User: I'm looking at a mostly helical surface of Ac120, a protein from an unclassified Alphabaculovirus; the sequence may cover only one domain. The patch mixes greasy side chains with acidic ones, plus an arginine near one edge, and a nanobody covers it. Numbering runs straight along each chain.

Target, Ac120: MNRSVERKEAVYLAQTFEAIGYISRAIECYTMAINFSSDANHNDIEMYKQKILDLRAKKMGESKKQQRNLNSFVLIR

Starting nanobody: QVQLVESGGALVQPGGSLRLSCAASGFTFGPAVFRWYRQAPGKEREWVAGMRVLDDDTSYEDSVKGRFTISRDDARNTVYLQMNSLKPEDTAVYYCNVLTAGQYWGQGTQVTVSS

In silico complex, binder last:
């Protein structure tokens, strides 16, 4: 099964969600990138794992600072 | 919730053309990739084409490059797959899919290419 395209799409989404501050969604997308990866991608997998750890640490810091409703995201109609 | 409904599948002769539609209902929330997959009898589902929502960047599986075109109509909230120069090996159920922080699938539409 060729999953190289799916892995690259997941990374694209992870980076995009990270850039707009949607940390939980970015973590989900890096997790998908790992799931679409093979042994041939071992350096990339290590990078994705490190990104997830960094994002989890960032999320813990933001949760302590922001205990308000996170409903400010604008829905596109 | 996001729902995807494919249509346009038909029986066509080799060399023919067909346009598939994928109508999305609900709202698109931020970054996403629209994709078409296909599954031929007895085979695994395979990726065919993709389009990034934010910049409209497109990509295609090698065997369909130059023959298939993914596009969208924002006013109709619909994604299309234009299939030209159809071959018997294109026979499959075609699925619309959206990847975001998760995946959403349509139910599929049958394309049969046969003499």
């Amino acid at each position: 099964m060729n999953r190289s395209v799916e892995r690259k799409e997941a990374v694209y989404l992870a980076q995009t969600f990270e850039a707009i501050g949607y940390i939980s969604r970015a973590i989900e997308c890096y997790t998908m990138a790992i799931n679409f990866s093979s042994d041939a991608n071992h350096n990339d997998i290590e990078m994705y794992k490190q990104k997830i750890l960094d994002l989890r640490a960032k999320k813990m810091g933001e949760s302590k600072k922001q205990q308000r409703n996170l409903n400010s995201f604008v829905l596109i109609r | 919730q996001v729902q995807l409904v494919e249509s346009g599948g038909a029986l066509v002769q080799p060399g023919g053309s067909l346009r598939l539609s994928c109508a999305a209902s609900g709202f698109t929330f931020g970054p996403a990739v629209f994709r078409w997959y296909r599954q031929a009898p007895g085979k695994e589902r395979e990726w065919v084409a993709g389009m990034r929502v934010l910049d409209d960047d497109t990509s295609y599986e090698d065997s369909v490059k130059g023959r298939f075109t993914i596009s969208r109509d924002d006013a109709r909230n619909t994604v299309y797959l234009q299939m030209n120069s159809l071959k018997p090996e294109d026979t499959a159920v075609y699925y619309c899919n959206v990847l975001t922080a998760g995946q959403y699938w349509g139910q599929g539409t049958q394309v049969t290419v046969s003499s």

What holds the two together at the start?

Reply: Every structure and outcome here comes from a computer model that scores the interface; nothing is measured in a lab. In the starting model, the binder's CDR1 supplies Pro31, against the target's Thr16, Phe17 and Ile20; Val33, against Glu9, Tyr12 and Leu13; and Arg35, which forms a salt bridge with Glu9. From the framework, the binder's Tyr37 hydrogen-bonds to the target's Glu6 and Trp47 contacts Val5. In CDR2, Arg52 lies against Tyr12. In CDR3, Leu99 touches Glu9, Leu13 and Met32, while Ala101 meets Arg25.

User: The first round combines three swaps in the binder: Ala32 to Trp in CDR1, Arg52 to Met in CDR2 and Ala101 to Val in CDR3. What happens?

Reply: The combination is predicted to impair binding, so the starting design stays the current lead. Ala32 only grazes the target's Leu13, Arg52 rests on Tyr12 and Ala101 on Arg25. The model cannot place the variant reliably, so its new contacts can't be read. Tryptophan's bulk may crowd position 32, but the three swaps aren't separated.

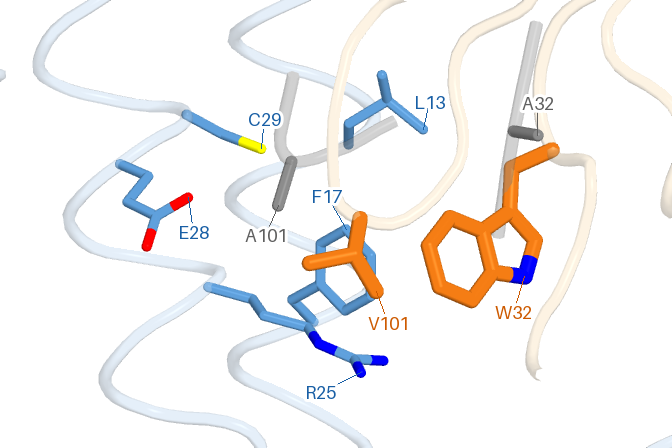
Ala32 to Trp and Ala101 to Val, with the variant laid onto the earlier pose; old side chains are gray, new ones orange, and target residues, including Leu13 and Arg25, blue. Only one of the repeated predictions is pictured each time, with dashes for its possible hydrogen bonds; the description keeps to bonds found in a majority of the models.

User: Next, Asp56 to Gly in CDR2 and Ala101 to Tyr in CDR3?

Reply: This pair is predicted to improve binding, and both swaps carry forward into the current lead. Residue 56 has no steady target contact before or after. At 101, alanine meets only the target's Arg25, whereas tyrosine also reaches Phe17 and Glu28. A larger aromatic side chain probably covers this mixed patch better, though the pair doesn't show how much each swap contributes.

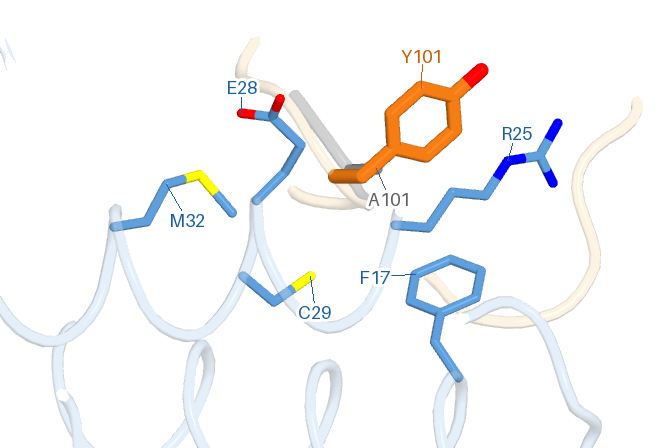
Ala101 to Tyr, beside the target's Phe17, Arg25 and Glu28.

User: From there, try Phe29 to Tyr in CDR1, Asp57 to Ala in CDR2 and Thr100 to Ile in CDR3.

Reply: Binding is predicted to improve again, and all three swaps join the current lead. Residues 29 and 57 touch nothing on the target steadily, in either form. Thr100 makes only glancing contacts with the target's Leu13, Phe17, Cys29 and Met32; Ile100 settles firmly against Phe17. That suits a nonpolar side chain, although Pro31 loses its contact with Ile20 and the benefit can't be assigned to one swap.

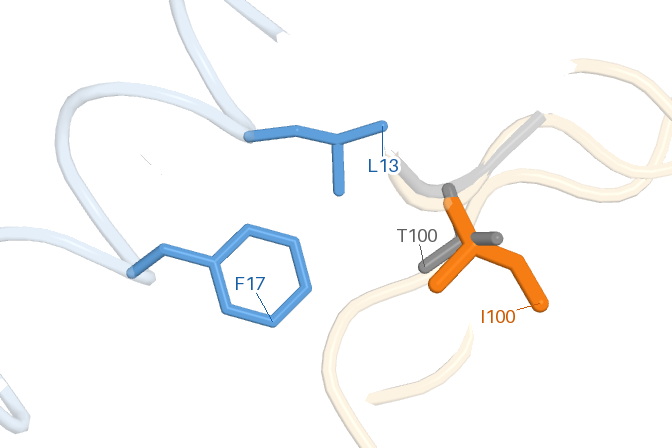
Thr100 to Ile, near the target's Leu13 and Phe17.

User: Now Val33 to Leu in CDR1, Arg52 to Leu in CDR2 and Tyr101 to Gly in CDR3?

Reply: Together they are predicted to impair binding severely, and the current lead is unchanged. Three contact points change at once: Val33 against the target's Glu9, Tyr12 and Leu13; Arg52 against Tyr12; and Tyr101 against Phe17, Arg25 and Glu28. No trustworthy placement emerges for the variant. Glycine has no side chain to cover the patch that Tyr101 fills, which may contribute.

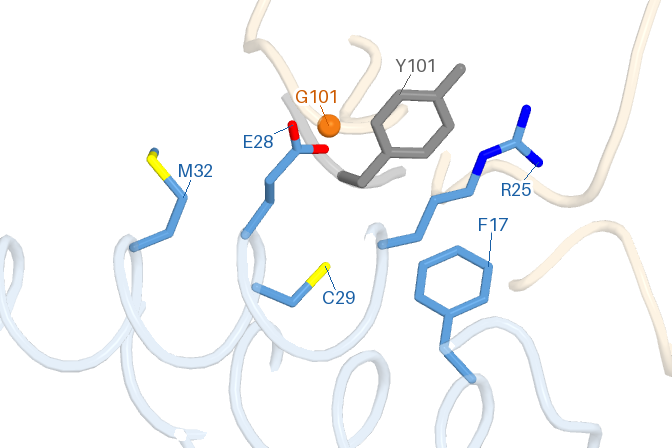
Tyr101 to Gly, facing the target's Phe17, Arg25 and Glu28.

User: What about Arg35 to His in CDR1, Arg52 to Val in CDR2 and Tyr101 to Arg in CDR3?

Reply: Binding is predicted to be strongly impaired, so none of these is kept. In the current lead, Arg35 pairs with the target's Glu9, Arg52 lies on Tyr12, and Tyr101 spans Phe17, Arg25 and Glu28. The variant has no dependable pose. One plausible problem is charge: an arginine at 101 would sit near the target's own Arg25. Still, the round can't separate that from the other two swaps.

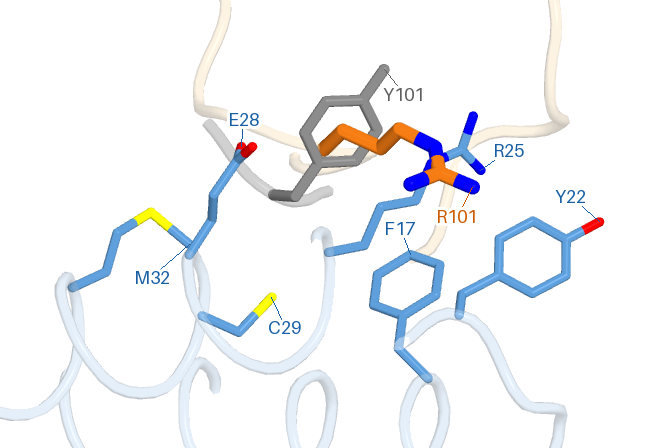
Tyr101 to Arg, with the variant laid onto the earlier pose near the target's Phe17, Arg25 and Glu28.

User: Then three gentler-looking swaps: Pro31 to Ala in CDR1, with Leu99 to Met and Ile100 to Val in CDR3.

Reply: Even so, this set is predicted to impair binding by a wide margin, and the current lead stands. Pro31 touches the target's Thr16 and Phe17, while Ala31 keeps only Phe17. Met99 retains Leu99's contacts with Glu9, Leu13 and Met32 and adds Ala10 and Phe36. Val100 still meets Phe17, as Ile100 does. The contacts don't account for so large a drop.

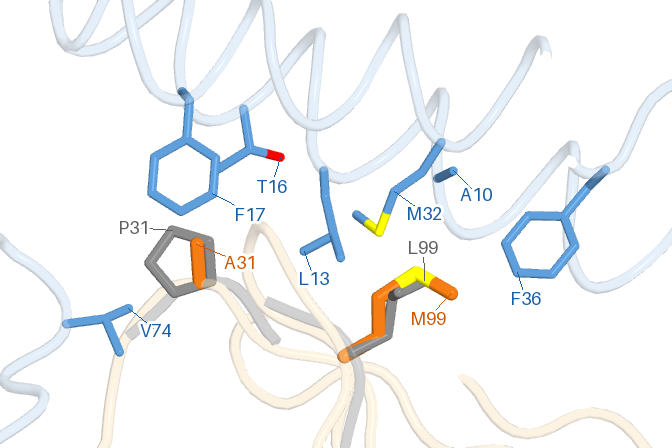
Pro31 to Ala and Leu99 to Met, around the target's Thr16, Phe17, Met32 and Phe36.

User: Suppose Arg35 becomes Asn in CDR1 and Leu54 becomes Ile in CDR2?

Reply: The model expects much weaker binding, and neither swap carries forward. Arg35 contacts the target's Glu9 and forms a salt bridge with it; Asn35 has no steady target contact. Residue 54 goes from grazing Tyr12 and Thr16 to grazing Tyr12 alone, and the whole pose shifts. Asparagine carries no charge to pair with Glu9, which is a likely part of the loss.

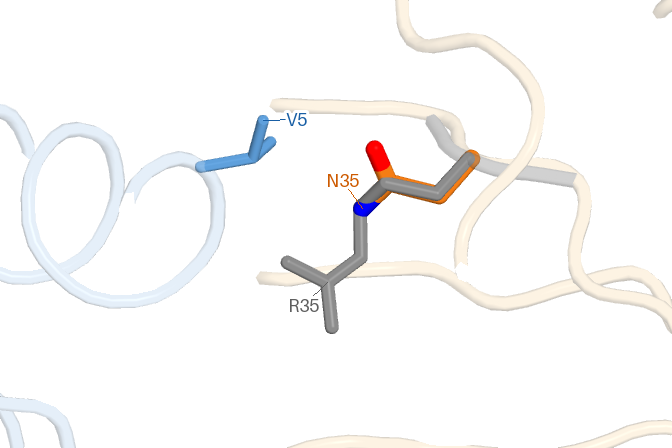
Arg35 to Asn, with the old binder laid onto the new pose near the target's Val5.

User: Next come Pro31 to Thr in CDR1, Leu54 to Phe in CDR2 and Gly102 to Ala in CDR3.

Reply: This round is predicted to impair binding greatly, leaving the current lead in place. Pro31 rests on the target's Thr16 and Phe17; Leu54 merely brushes Tyr12 and Thr16, and Gly102 brushes Met32. Without a credible pose for the variant, its replacement contacts are unknown. Threonine is more polar than proline, perhaps a poorer match for Phe17, but any of the three could matter.

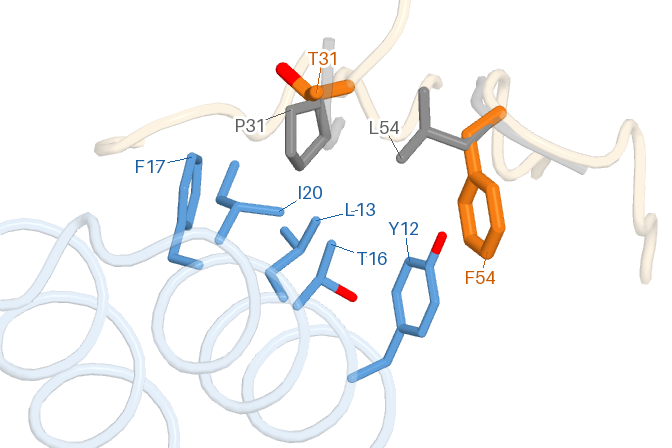
Pro31 to Thr and Leu54 to Phe, with the variant laid onto the earlier pose near the target's Tyr12, Thr16 and Phe17.

User: Now a return at one position, Ile100 to Thr, together with Gly102 to Leu, both in CDR3?

Reply: The pair is predicted to improve binding, so Thr100 and Leu102 enter the current lead. Oddly, the direct contacts thin out: Thr100 gives up Ile100's firm hold on the target's Phe17 for light touches on Leu13, Phe17, Cys29 and Met32. Leu102 has no steady contact, where Gly102 grazed Met32. Pro31 regains Ile20, but the contacts don't clearly explain the gain.

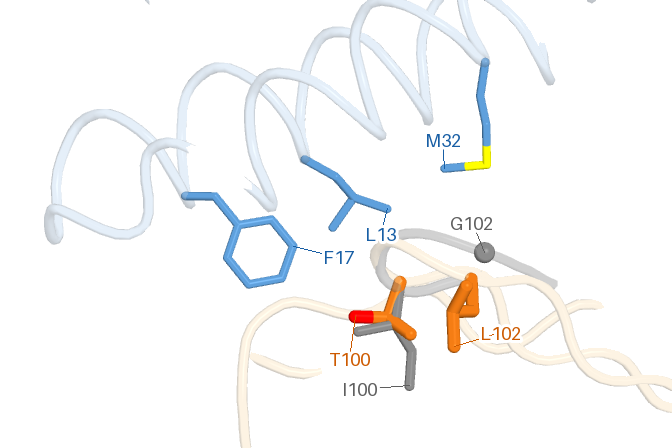
Ile100 to Thr and Gly102 to Leu, near the target's Leu13, Phe17 and Met32.

User: Would aromatic residues help nearby, with Leu99 to Tyr and Leu102 to Phe in CDR3?

Reply: Here binding is predicted to be impaired, and the current lead keeps both leucines. Leu99 touches the target's Glu9, Leu13 and Met32; Tyr99 keeps the last two, gains Ala10 and loses Glu9. Residue 102 has no steady target contact either way, while Tyr101 picks up Glu28. Tyrosine's bulky, more polar side chain may suit this largely greasy pocket less well than leucine, though the swaps came together.

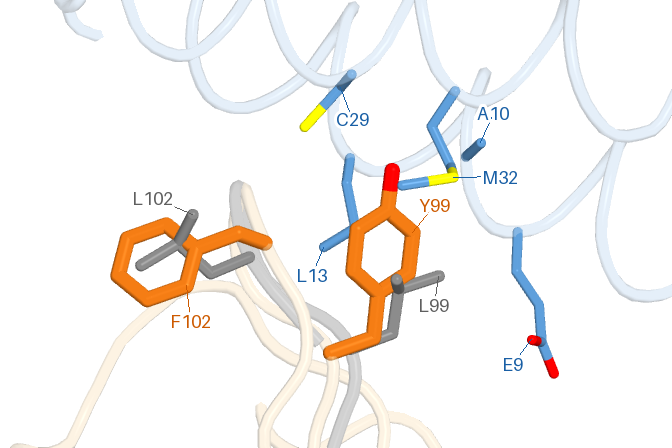
Leu99 to Tyr and Leu102 to Phe, near the target's Glu9, Ala10, Leu13 and Met32.

User: Consider threonine twice: Arg35 to Thr in CDR1 and Tyr101 to Thr in CDR3.

Reply: The double swap is predicted to impair binding heavily and is dropped. Thr35 has no steady contact, so Arg35's salt bridge to the target's Glu9 disappears, and the pose shifts. At 101, tyrosine meets Phe17 and Arg25; threonine keeps both and adds Glu28, including a hydrogen bond. That local gain evidently doesn't rescue the design, and the lost charge pairing is a likely contributor.

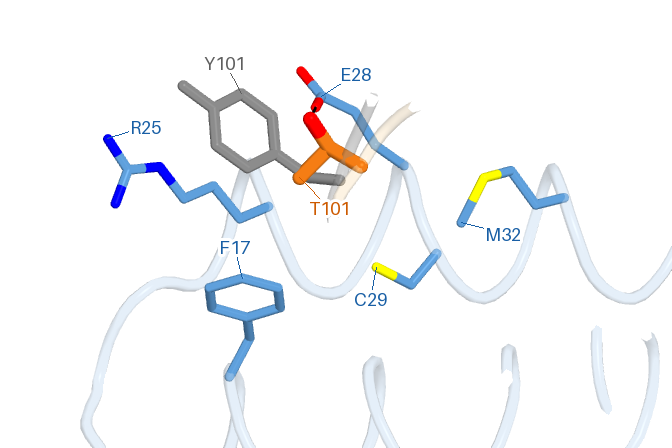
Tyr101 to Thr, beside the target's Phe17, Arg25 and Glu28.

User: Staying in CDR3, what do Thr100 to Glu and Tyr101 to Ile do?

Reply: They are predicted to impair binding badly, and the current lead holds. Thr100 lightly touches the target's Leu13, Phe17, Cys29 and Met32, and Tyr101 contacts Phe17 and Arg25. The variant's position is too uncertain to compare contacts. Glutamate would bring a negative charge to mostly nonpolar neighbors, a reasonable but unisolated explanation.

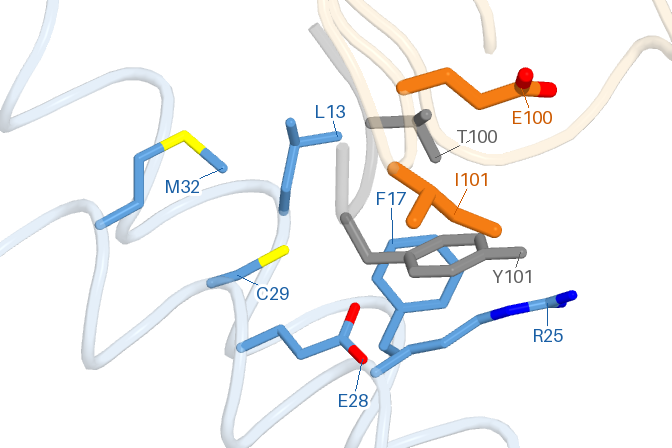
Thr100 to Glu and Tyr101 to Ile, around the target's Leu13, Phe17, Arg25 and Met32.

User: Then Ala32 to Phe in CDR1, with Gly50 to Arg and Arg52 to Val in CDR2?

Reply: This trio is predicted to impair binding strongly, so nothing carries forward. Ala32 and Gly50 only skim the target's Leu13 and Glu9 respectively, whereas Arg52 rests firmly on Tyr12. The model gives no reliable arrangement for the variant. Replacing two small residues with large ones may cause crowding, but losing Arg52 could matter as well.

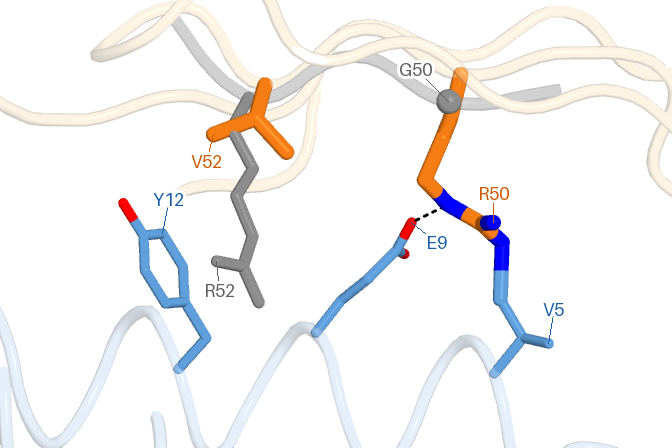
Gly50 to Arg and Arg52 to Val, near the target's Val5, Glu9 and Tyr12.

User: Next, three swaps in CDR3: Leu99 to Met, Thr100 to Ile and Gln103 to Glu.

Reply: Together they are predicted to improve binding, and all three enter the current lead. Met99 keeps the target's Glu9, Leu13 and Met32 and adds Ala10 and Phe36. Ile100 again sits firmly on Phe17, while Glu103 grazes Met32 as well as Phe36. Tyr101 trades Phe17 for Glu28. Methionine's longer nonpolar side chain plausibly helps it reach more of the greasy surface, though its share of the gain isn't isolated.

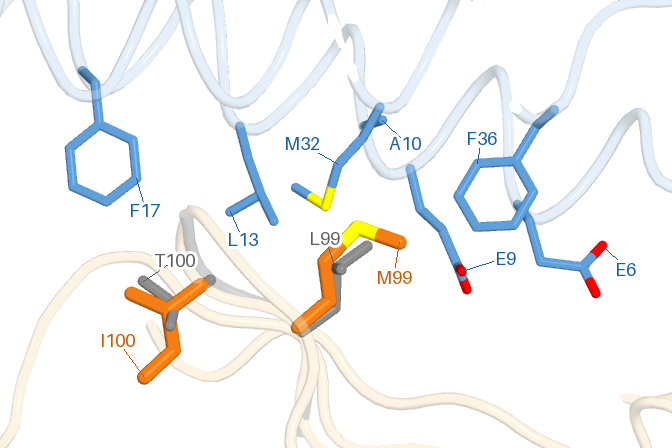
Leu99 to Met and Thr100 to Ile, near the target's Ala10, Leu13, Phe17, Met32 and Phe36.

User: With that design, how do Pro31 to Val in CDR1 and Tyr101 to Arg in CDR3 fare?

Reply: Poorly: the pair is predicted to impair binding by a large amount, and the current lead stays. Pro31 contacts the target's Thr16 and Phe17, and Tyr101 contacts Arg25 and Glu28. No new contacts can be assigned with confidence. As before, Arg101 would place like charge near Arg25, a possible reason that remains tangled with the change at 31.

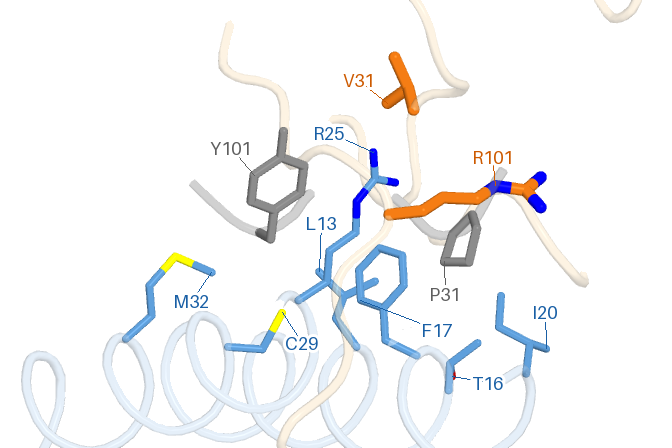
Pro31 to Val and Tyr101 to Arg, with the variant laid onto the earlier pose near the target's Thr16, Phe17 and Arg25.

User: What if Met99 goes back to Leu while Tyr101 becomes Ser, both in CDR3?

Reply: Binding is predicted to be impaired, though less drastically than in the worst rounds, and neither swap is kept. Leu99 holds the target's Ala10, Leu13 and Met32 but loses Glu9 and Phe36. Ser101 still touches Arg25 and Glu28 and gains a hydrogen bond to Glu28; Glu103 also contacts Met32 more firmly. The smaller side chains probably cover less surface, which the added polar contact may not offset.

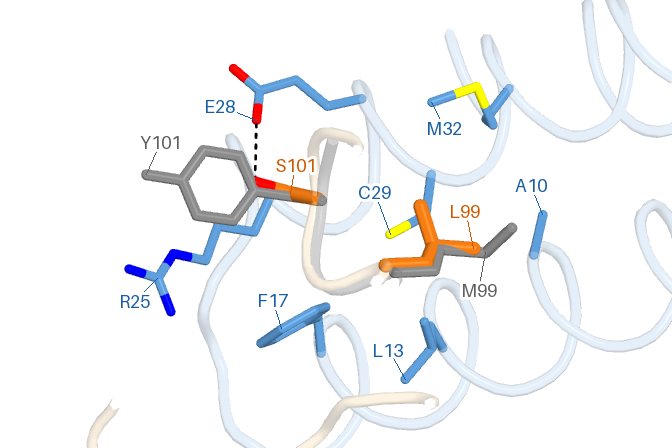
Met99 to Leu and Tyr101 to Ser, near the target's Ala10, Met32, Arg25 and Glu28.

User: Now Arg52 to Phe in CDR2, plus Tyr101 to Ala and Glu103 to Asn in CDR3?

Reply: The set is predicted to impair binding severely, leaving the current lead untouched. It replaces Arg52 on the target's Tyr12, Tyr101 on Arg25 and Glu28, and Glu103, which skims Met32 and Phe36. The variant yields no pose worth interpreting. Alanine's small side chain would cover less around Arg25 and Glu28, but the round doesn't isolate that effect.

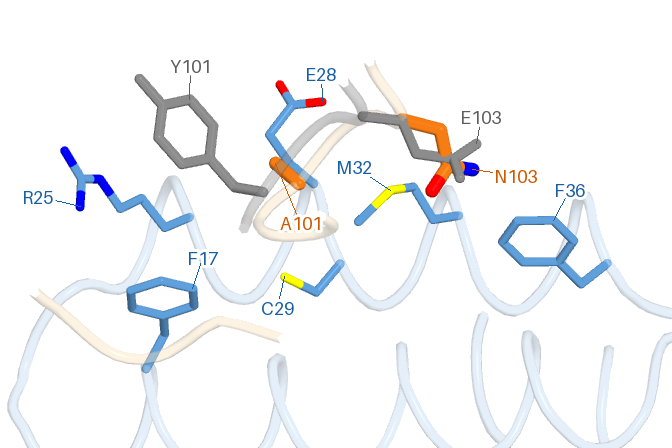
Tyr101 to Ala and Glu103 to Asn, with the variant laid onto the earlier pose near the target's Arg25, Glu28, Met32 and Phe36.

User: And Arg52 to Phe and Val53 to Ile in CDR2, with Met99 to Leu in CDR3?

Reply: That combination, too, is predicted to impair binding greatly, so the current lead remains. Arg52 rests on the target's Tyr12, Val53 has no steady contact, and Met99 reaches Glu9, Ala10, Leu13, Met32 and Phe36. The variant cannot be placed confidently. Losing arginine's positive charge or methionine's reach may contribute, but the cause is unresolved.

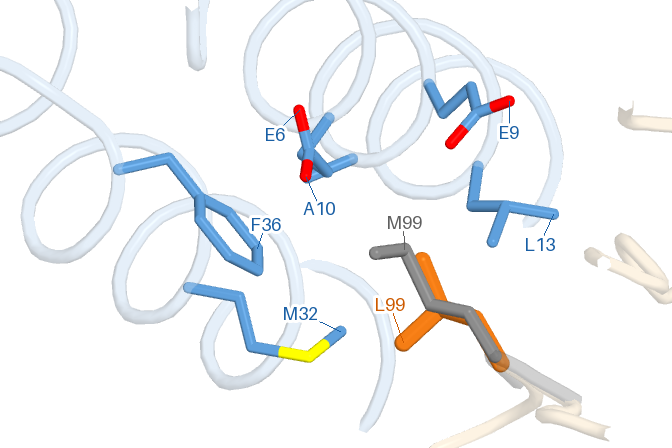
Met99 to Leu, with the variant laid onto the earlier pose near the target's Glu9, Leu13, Met32 and Phe36.

User: Which design is best overall, and what does this target want from a binder?

Reply: The best is the lead carrying Met99, Ile100 and Glu103, along with the earlier Tyr29, Gly56, Ala57, Tyr101 and Leu102. It is predicted to bind far better than the start.

Final nanobody: QVQLVESGGALVQPGGSLRLSCAASGFTYGPAVFRWYRQAPGKEREWVAGMRVLDGATSYEDSVKGRFTISRDDARNTVYLQMNSLKPEDTAVYYCNVMIYLEYWGQGTQVTVSS

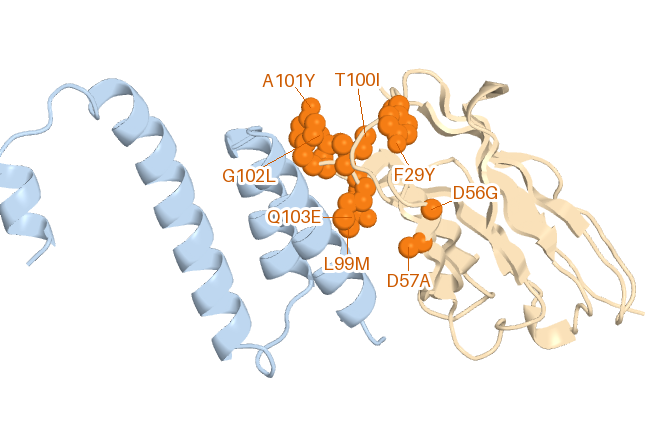
The whole final complex, with the target pale blue, the binder pale orange, and side chains that differ from the start shown as orange spheres.

The predictions favor keeping an arginine at binder position 35 to pair with the target's Glu9: histidine, asparagine and threonine all appear in strongly impaired rounds. They also favor Arg52 against Tyr12, since every round replacing it does worse, and Pro31 against Thr16 and Phe17. Val33 is best left alone, though leucine is its only tested substitute. Tyr37 and Trp47 make contacts too, but are never varied.

In CDR3, position 99 wants a flexible nonpolar side chain. Methionine reaches furthest, yet it also appears in a failed round, so it isn't sufficient by itself. Position 100 accepts isoleucine or threonine, depending on its companions. Position 101 favors tyrosine near Arg25 and Glu28; smaller residues, isoleucine and arginine all fare worse there in combination.

The cautious advice is to avoid bulk at 32 and 50, and negative charge at 100. Because every round combines swaps, these are leanings rather than proven single-residue effects, and whether any of these designs really binds remains unknown.